User: How can a small helical binder hold on to a site made largely of strands, where nonpolar side chains need covering and polar groups need partners in place of water? The target is complement C1q-like protein 4 from Saccostrea.

Target sequence: MVCMRYPILLWLALLQLYDVSGICRSFIPVAFQAEMGSDKTIASGQTWIYDKIITNVGNGYNSTTGEFFAPEKGLYLFAWSSLSDPGKQSHAGLVVNGKMMGRQGSNNINGGHKWVTAGNTIILVLQEGDHVYIKDVHDRVAELLGPWTTFSGVQLA

Starting minibinder: SEDEMMIGALSMAIQKFKDNPHAKELVKRLKARRKAIQNGEEPEEPMNKVPKAFLEFMEKEAQ

Backbone model:
């Protein structure tokens, strides 16, 4: 059932007394914001799991697998960012169905005692059931700072 | 808030596509959706749907 606002109209439609297809047009866009709840070392080639959910409207983000699943075809915006300690770097790629669609690098290899933050944003058309996740661009081990390592997404249309 | 996040995301998408000739209807719909949210109104069709022409454009660009 597409619309839960009008249960009496739903009953009338089931009795074939009233057509409710044009009445129930409400759409609840999916949105999530997640971060890593602690510092993590991610093994080579593994999906980055943002295990601390801040927001997960529509439950499209799975904090166990680190994947967002598109509930319907639409226009989606994703953003991801990270922070690098002095002497460190990270390279985060956004992957859709196994294809890397965007890349972000936070390079602080020659940084003295200051931190470097970097992020990227991408806007994509997705199909129903497309899955989106983050991994290292080069399939290297990633050392990530907890709440500074973030992943979010929102359905625009 | 969730409304603020959505308004920000819509604004970024509007800016990204404002000069794209294949996205004129998309931008119009995104602007209407942002205004509805700012006014405390429920988004309606067509403002919550991606135009077919834009979907076709994006699919062609992905090839």
């Amino acid at each position: 059932m597409v619309c839960m606002r009008y249960p009496i109209l739903l009953w009338l439609a089931l009795l074939q007394l009233y057509d409710v297809s044009g009445i129930c047009r409400s759409f609840i866009p999916v949105a999530f914001q997640a971060e890593m709840g602690s510092d993590k070392t991610i093994a080579s080639g593994q999906t980055w799991i943002y295990d601390k959910i801040i927001t997960n409207v529509g439950n499209g983000y799975n904090s166990t697998t680190g994947e967002f699943f598109a509930p319907e075809k639409g226009l989606y915006l994703f953003a991801w960012s990270s922070l690098s300690d002095p002497g460190k770097q990270s390279h985060a790629g956004l992957v859709v169905n196994g294809k890397m669609m965007g890349r972000q690098g936070s390079n602080n290899i020659n940084g003295g005692h200051k931190w470097v933050t970097a992020g990227n944003t991408i806007i994509l058309v997705l199909q129903e059931g497309d899955h989106v996740y983050i991994k290292d661009v080069h399939d290297r081990v990633a050392e990530l700072l907890g709440p500074w390592t973030t992943f979010s997404g929102v359905q625009l249309a | 808030s969730e409304d603020e996040m959505m308004i920000g995301a819509l604004s970024m998408a509007i800016q990204k596509f404002k000069d794209n000739p294949h996205a004129k209807e998309l931008v119009k719909r995104l602007k209407a959706r942002r205004k509805a949210i700012q006014n405390g109104e429920e988004p309606e069709e067509p403002m919550n749907k991606v135009p077919k022409a834009f979907l076709e454009f994006m699919e062609k660009e992905a090839q």

Advisor: The starting design, our first reference, lays mostly nonpolar side chains from three helices against target residues including Leu75, Leu77, Ile123, Val125, Val154 and Leu156. All structures and binding outcomes here are computed, with no experiment behind them.

User: Is binding lower or higher after R33I?

Advisor: Lower, by prediction. Arg33, in the binder's second helix, hydrogen-bonds to the backbone of target Leu156. Isoleucine's side chain cannot do that, which may be why this design has no reliable pose.

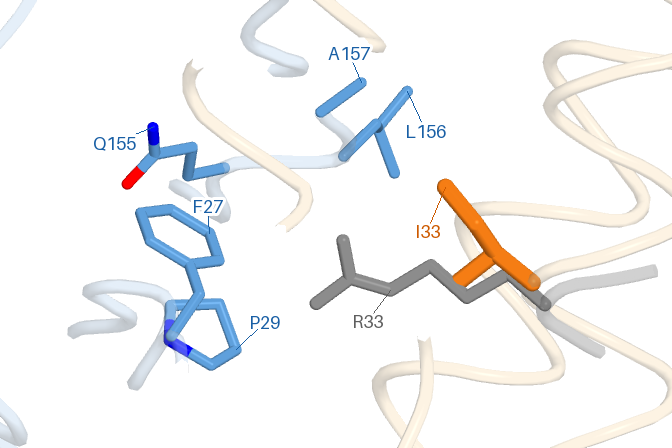
R33I near target Gln155 and Leu156, overlaid on the earlier pose, with the old side chain gray, the new one orange and target residues blue. Each close-up shows one of several predicted models, with close polar atoms joined by dashes; only those that persist from model to model count as bonds in the text.

User: Does A9L compromise recognition of the target?

Advisor: Yes, predicted recognition suffers. Ala9, in the binder's first helix, grazes target Leu77, Val154 and Leu156. With leucine no clear placement emerges, suggesting too little room for a larger side chain.

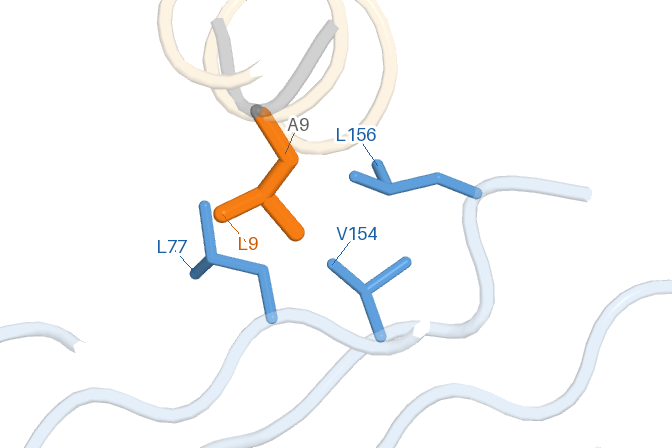
A9L on the earlier pose, beside target Leu77, Val154 and Leu156.

User: Can you tell me whether binding gets worse or better with F54L?

Advisor: Worse, the prediction says. Phe54, in the binder's third helix, rests on target Leu75. The smaller leucine may cover it less well, though the variant's pose is uncertain.

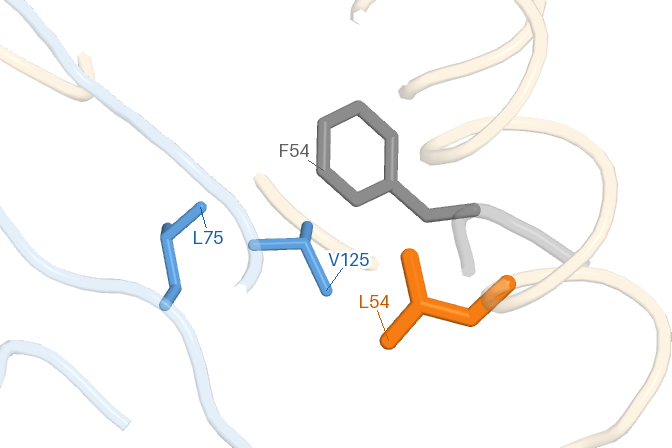
F54L on the earlier pose, with target Leu75 and Val125.

User: Is binding lower or higher after R33F?

Advisor: It is modelled as lower, with no dependable pose. Like isoleucine, phenylalanine offers no side-chain donor to the backbone of target Leu156, and aromatic bulk apparently cannot compensate.

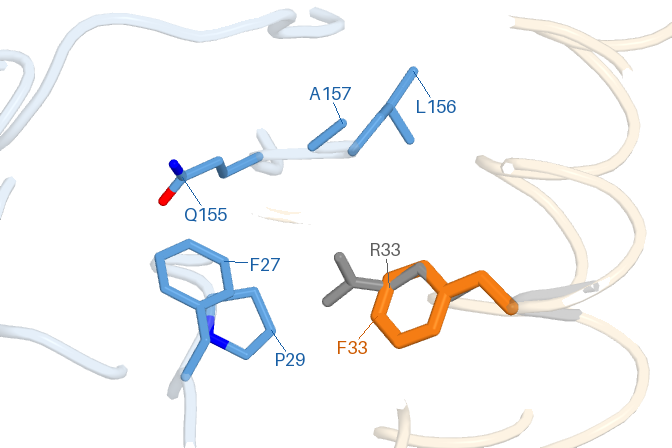
R33F on the earlier pose, near target Phe27, Gln155 and Leu156.

User: Does M12I compromise recognition?

Advisor: No, predicted recognition improves, and this becomes the reference. Both side chains lie against target Leu77, and binder Met5 now also meets target Val154. The branched, less flexible isoleucine may seat the first helix better.

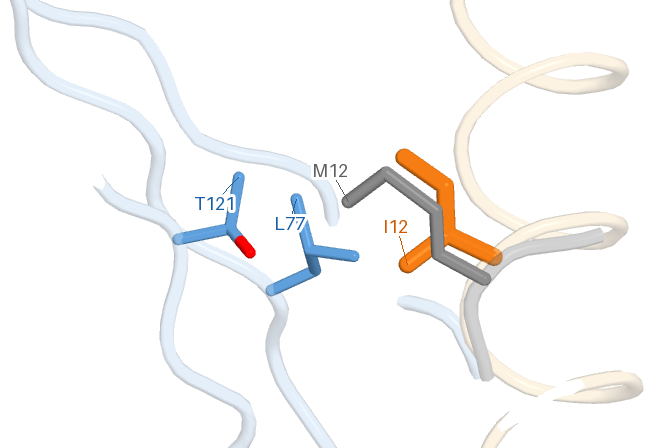
M12I beside target Leu77 and Thr121.

User: Does binding get worse or better with I37E?

Advisor: Far worse, as computed. Ile37, in the binder's second helix, has no lasting target contact, and the glutamate variant cannot be placed reliably, so contacts leave this loss unexplained.

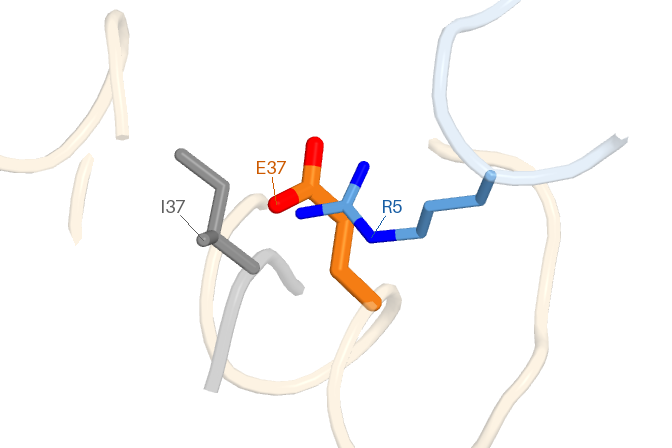
I37E on the earlier pose, with target Arg5.

User: Is binding lower or higher after L26A together with G40Q?

Advisor: Much lower in the prediction, with no settled pose. Leu26, in the binder's second helix, covers target Leu75, while its loop residue Gly40 has no regular partner. Alanine plausibly leaves a gap, but either replacement could be responsible.

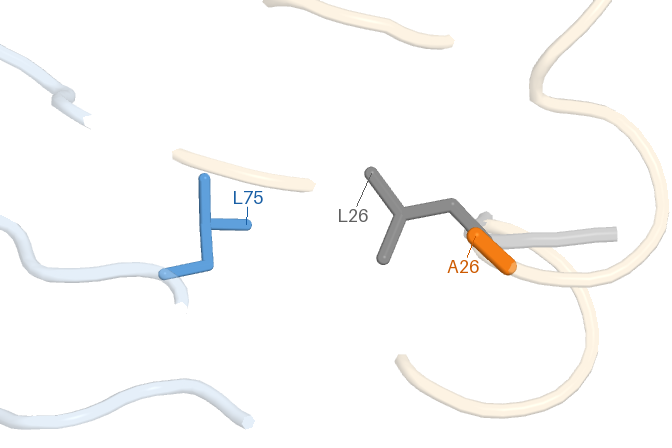
L26A on the earlier pose, beside target Leu75.

User: Does F17Y compromise recognition?

Advisor: No, modelled recognition improves, so the reference takes the tyrosine. Either ring at this first-helix position sits on target Ile123. The pose shifts, and binder Lys16, Asn48 and Leu55 leave target Ile123, Phe27 and Lys73, respectively. Those losses do not explain the gain.

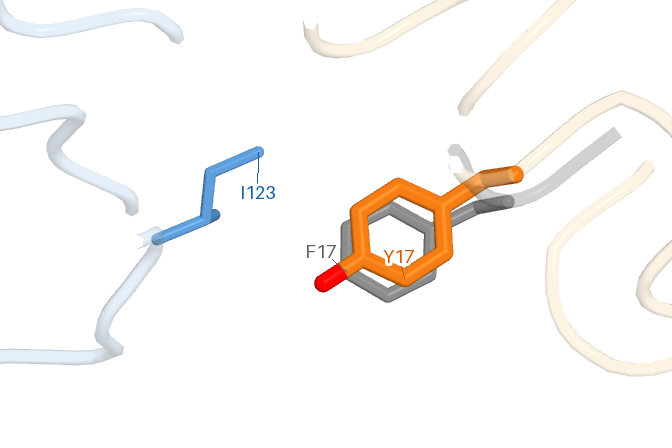
F17Y beside target Ile123.

User: Can you tell me whether binding gets worse or better with A62Q?

Advisor: Better, by prediction, and the replacement is kept. Ala62, late in the binder's third helix, has no consistent contact. Glutamine reaches target Met101, Leu124 and Val125 and hydrogen-bonds to the Val125 backbone, while its own backbone bonds to target Lys99. This probably anchors the helix end. As the pose shifts, binder Asn48 meets target Glu72 and binder Leu55 regains target Lys73.

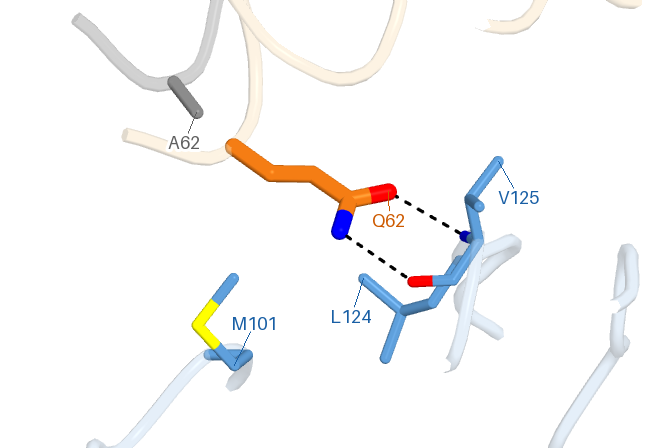
A62Q with target Met101, Leu124 and Val125, the old binder overlaid on the new pose.

User: Is binding lower or higher after M6F plus I37Q?

Advisor: It is predicted to be far lower. Met6, in the binder's first helix, nestles against target Pro29 and Val154, whereas binder Ile37 lacks a steady partner. A rigid ring may not fit where methionine does, but the pose is unresolved, and position 37 has already proved sensitive by itself.

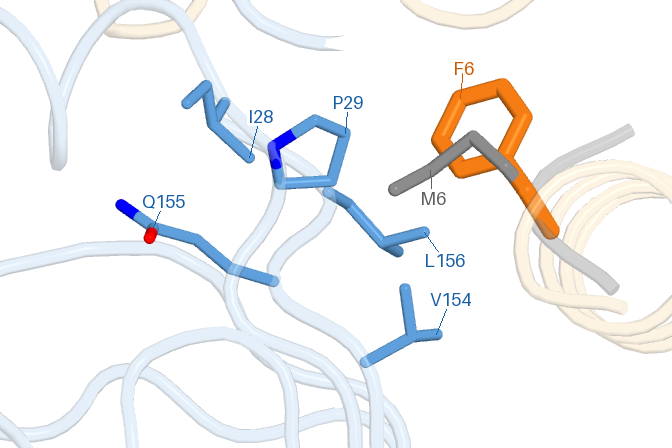
M6F among target Pro29, Val154 and Leu156.

User: Does G40Y compromise recognition?

Advisor: Yes, severely, in the prediction. Binder Gly40 makes no persistent contact, yet tyrosine leaves the design without a trustworthy pose. The loop may need a backbone shape that favors glycine, which would also fit the design containing G40Q.

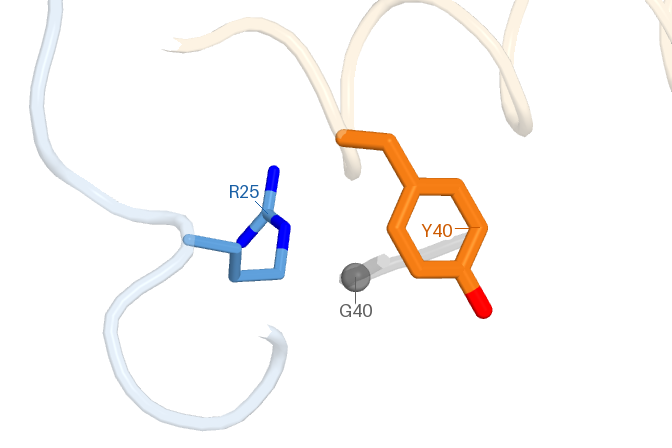
G40Y on the earlier pose, with target Arg25.

User: Does binding get worse or better with E2V and R33K together?

Advisor: Better, as modelled, and both enter the reference. In the binder's first helix, Glu2 leans on target Val57, while valine only brushes target Pro29, Ala31, Thr55 and Val57. Binder Arg33 by now bonds to the backbones of target Gln155 and Leu156, and lysine keeps the Leu156 bond. Binder Pro43 and Asn48 settle on target Phe27, with Asn48 leaving target Glu72. Neither replacement can be credited alone.

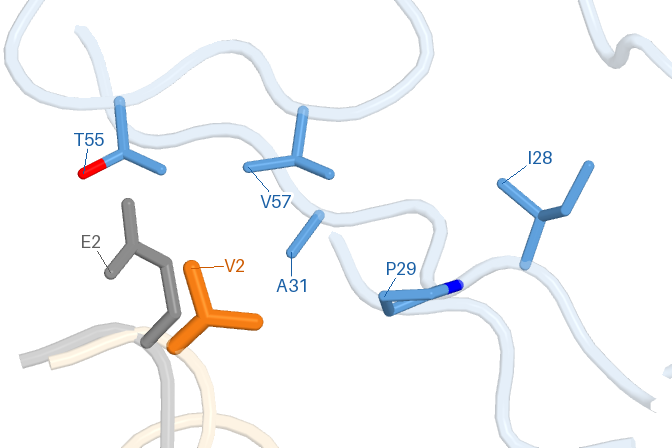
E2V near target Pro29, Ala31, Thr55 and Val57.

User: Is binding lower or higher after E42K?

Advisor: Neither; predicted binding is essentially the same, and the reference stands. The binder's loop residue Glu42 forms a salt bridge with target Arg25 and hydrogen bonds with target Ser26 and Phe27. Lysine merely skims Phe27, and binder Pro43 and Asn48 lose that residue. These loop contacts seem to add little, perhaps because water competes for the polar ones.

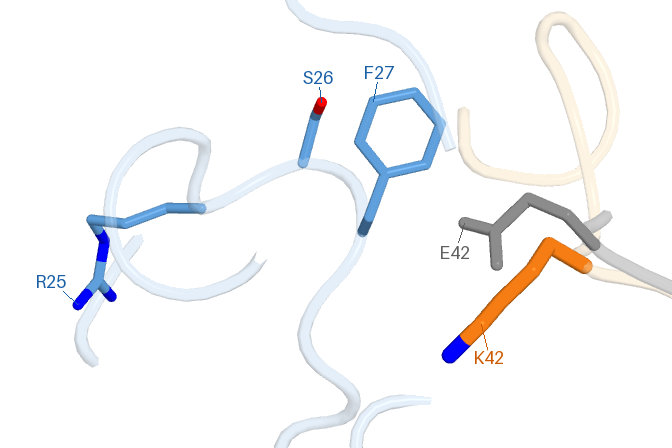
E42K beside target Arg25, Ser26 and Phe27.

User: Does L26P with K49A compromise recognition?

Advisor: Yes, computed recognition falls sharply. Binder position 26 loses target Leu75, and loop position 49 loses its faint touch on target Ala157. Binder loop contacts with target Phe27 and Gly74 also go, although binder Glu59 gains partners, including target Lys73. Proline probably disturbs the second helix, but its effect is not isolated.

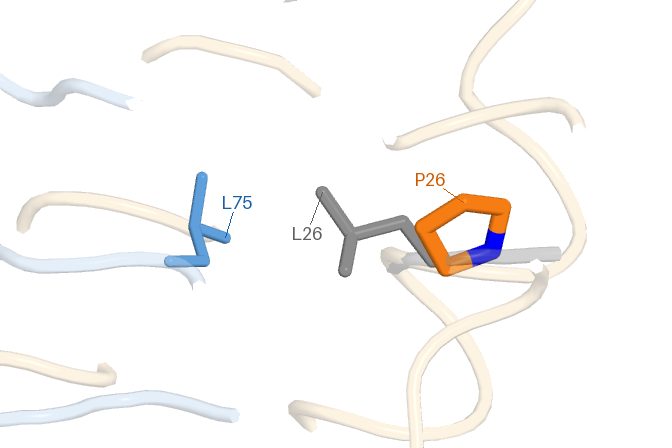
L26P with target Leu75.

User: Can you tell me whether binding gets worse or better with P43K?

Advisor: Most likely neither, by prediction, so proline stays. Both residues in this binder loop contact target Phe27, and lysine adds a backbone-to-backbone hydrogen bond there. Binder Ala13 and Leu30 gain target Leu156, while binder Asn48 loses Phe27. The rearrangement brings no evident net benefit.

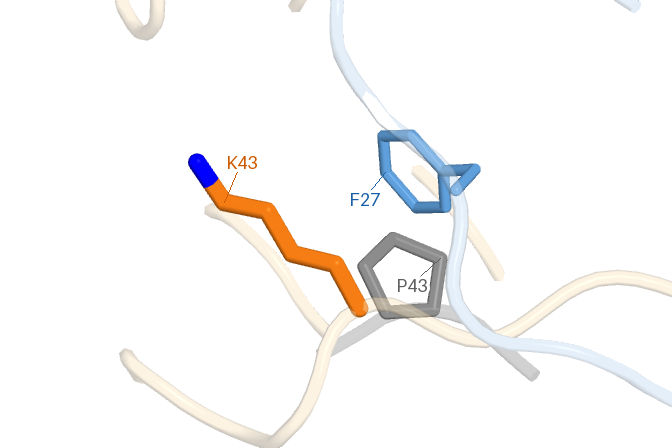
P43K beside target Phe27, the old binder overlaid on the new pose.

User: Is binding lower or higher after L10F and L30Y?

Advisor: Far lower, as computed. Binder Phe10 contacts target Leu156 as leucine does. In the binder's second helix, Leu30 hardly reaches Leu156, whereas tyrosine presses on it and on target Leu75. However, binder Lys33 loses its bond to Leu156, and binder Met5 and Ala9 lose target Val154. Together the rings may wedge the helices away.

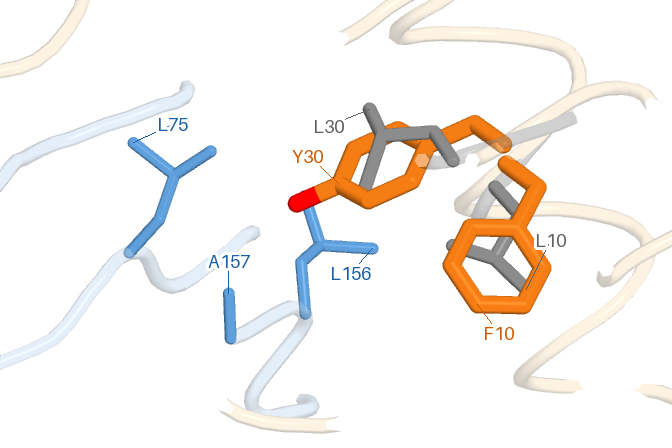
L10F and L30Y around target Leu75, Leu156 and Ala157.

User: Does Y17F compromise recognition?

Advisor: No, predicted recognition is about the same, and the reference keeps tyrosine. Both rings cover target Ile123, and binder Asp3 and Glu59 gain salt bridges to target Arg25 and Lys73. Despite the earlier gain from F17Y, the hydroxyl appears dispensable in this background.

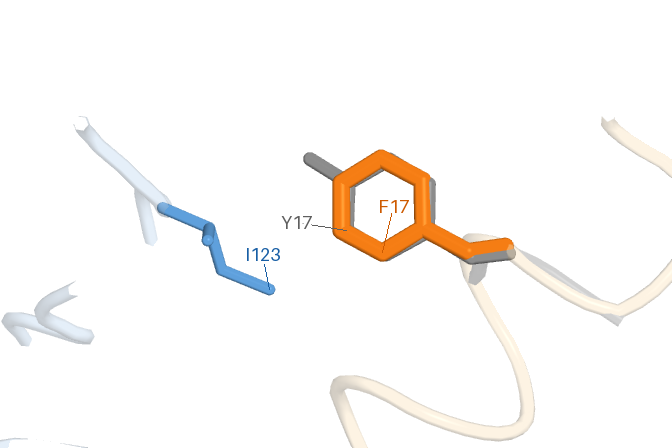
Y17F beside target Ile123.

User: Does binding get worse or better with F54W?

Advisor: It is expected to get worse. Binder Phe54 lies against target Leu75, but tryptophan makes only glancing contact, and binder Pro43 loses target Phe27. New polar contacts from binder Glu59 do not make up for it. Since leucine also fares worse, phenylalanine's size and shape seem to suit this spot.

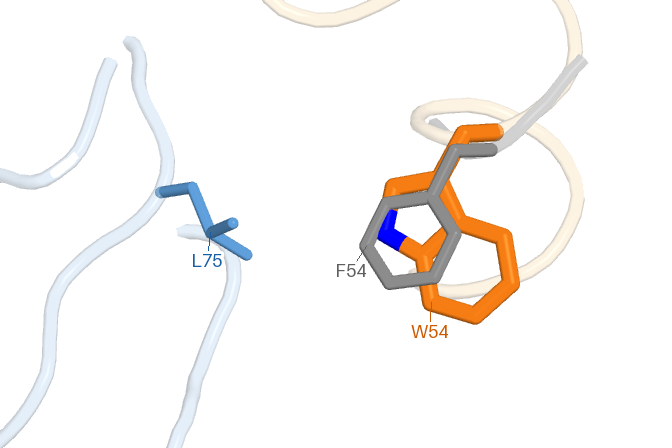
F54W beside target Leu75.

User: Which design is best overall?

Advisor: The one carrying E2V, M12I, F17Y, R33K and A62Q, whose predicted interface is well defined and far better than the starting one.

Its sequence: SVDEMMIGALSIAIQKYKDNPHAKELVKRLKAKRKAIQNGEEPEEPMNKVPKAFLEFMEKEQQ

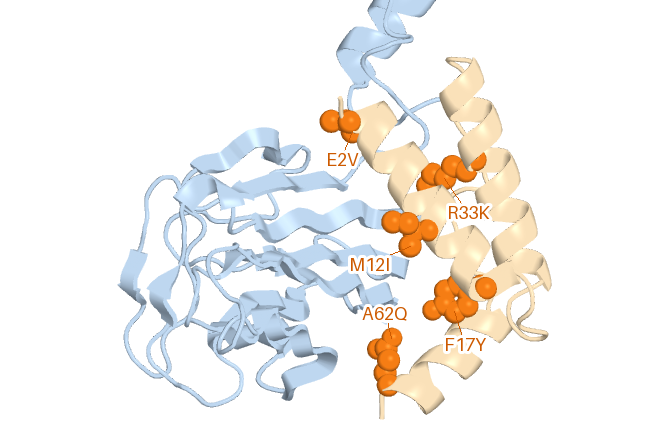
The final complex, with the target pale blue, the binder pale orange and side chains that differ from the start as orange spheres.

User: What does this target want from a binder?

Advisor: The predictions favor closely fitted nonpolar side chains over the strands. On the binder's first helix, Met5, Met6 and a small Ala9 cover target Val154, Leu10 meets target Leu156, a branched Ile12 meets target Leu77, and tyrosine or phenylalanine at 17 covers target Ile123. Binder Leu26, Val50 and Phe54 surround target Leu75, while binder Leu55 and Met58 cover target Val125.

They also favor long polar side chains that reach the target's backbone: lysine or arginine at binder position 33 for Leu156, and glutamine at 62 for Val125. Binder loop positions 42 and 43 each tolerate lysine.

In the binder, they disfavor nonpolar residues at 33, extra bulk at 9, paired rings at 10 and 30, and resizing Phe54. Replacing Met6 or Leu26 looks risky, though that evidence comes only from paired replacements. Ile37 and Gly40 are also best kept, even though neither steadily touches the target.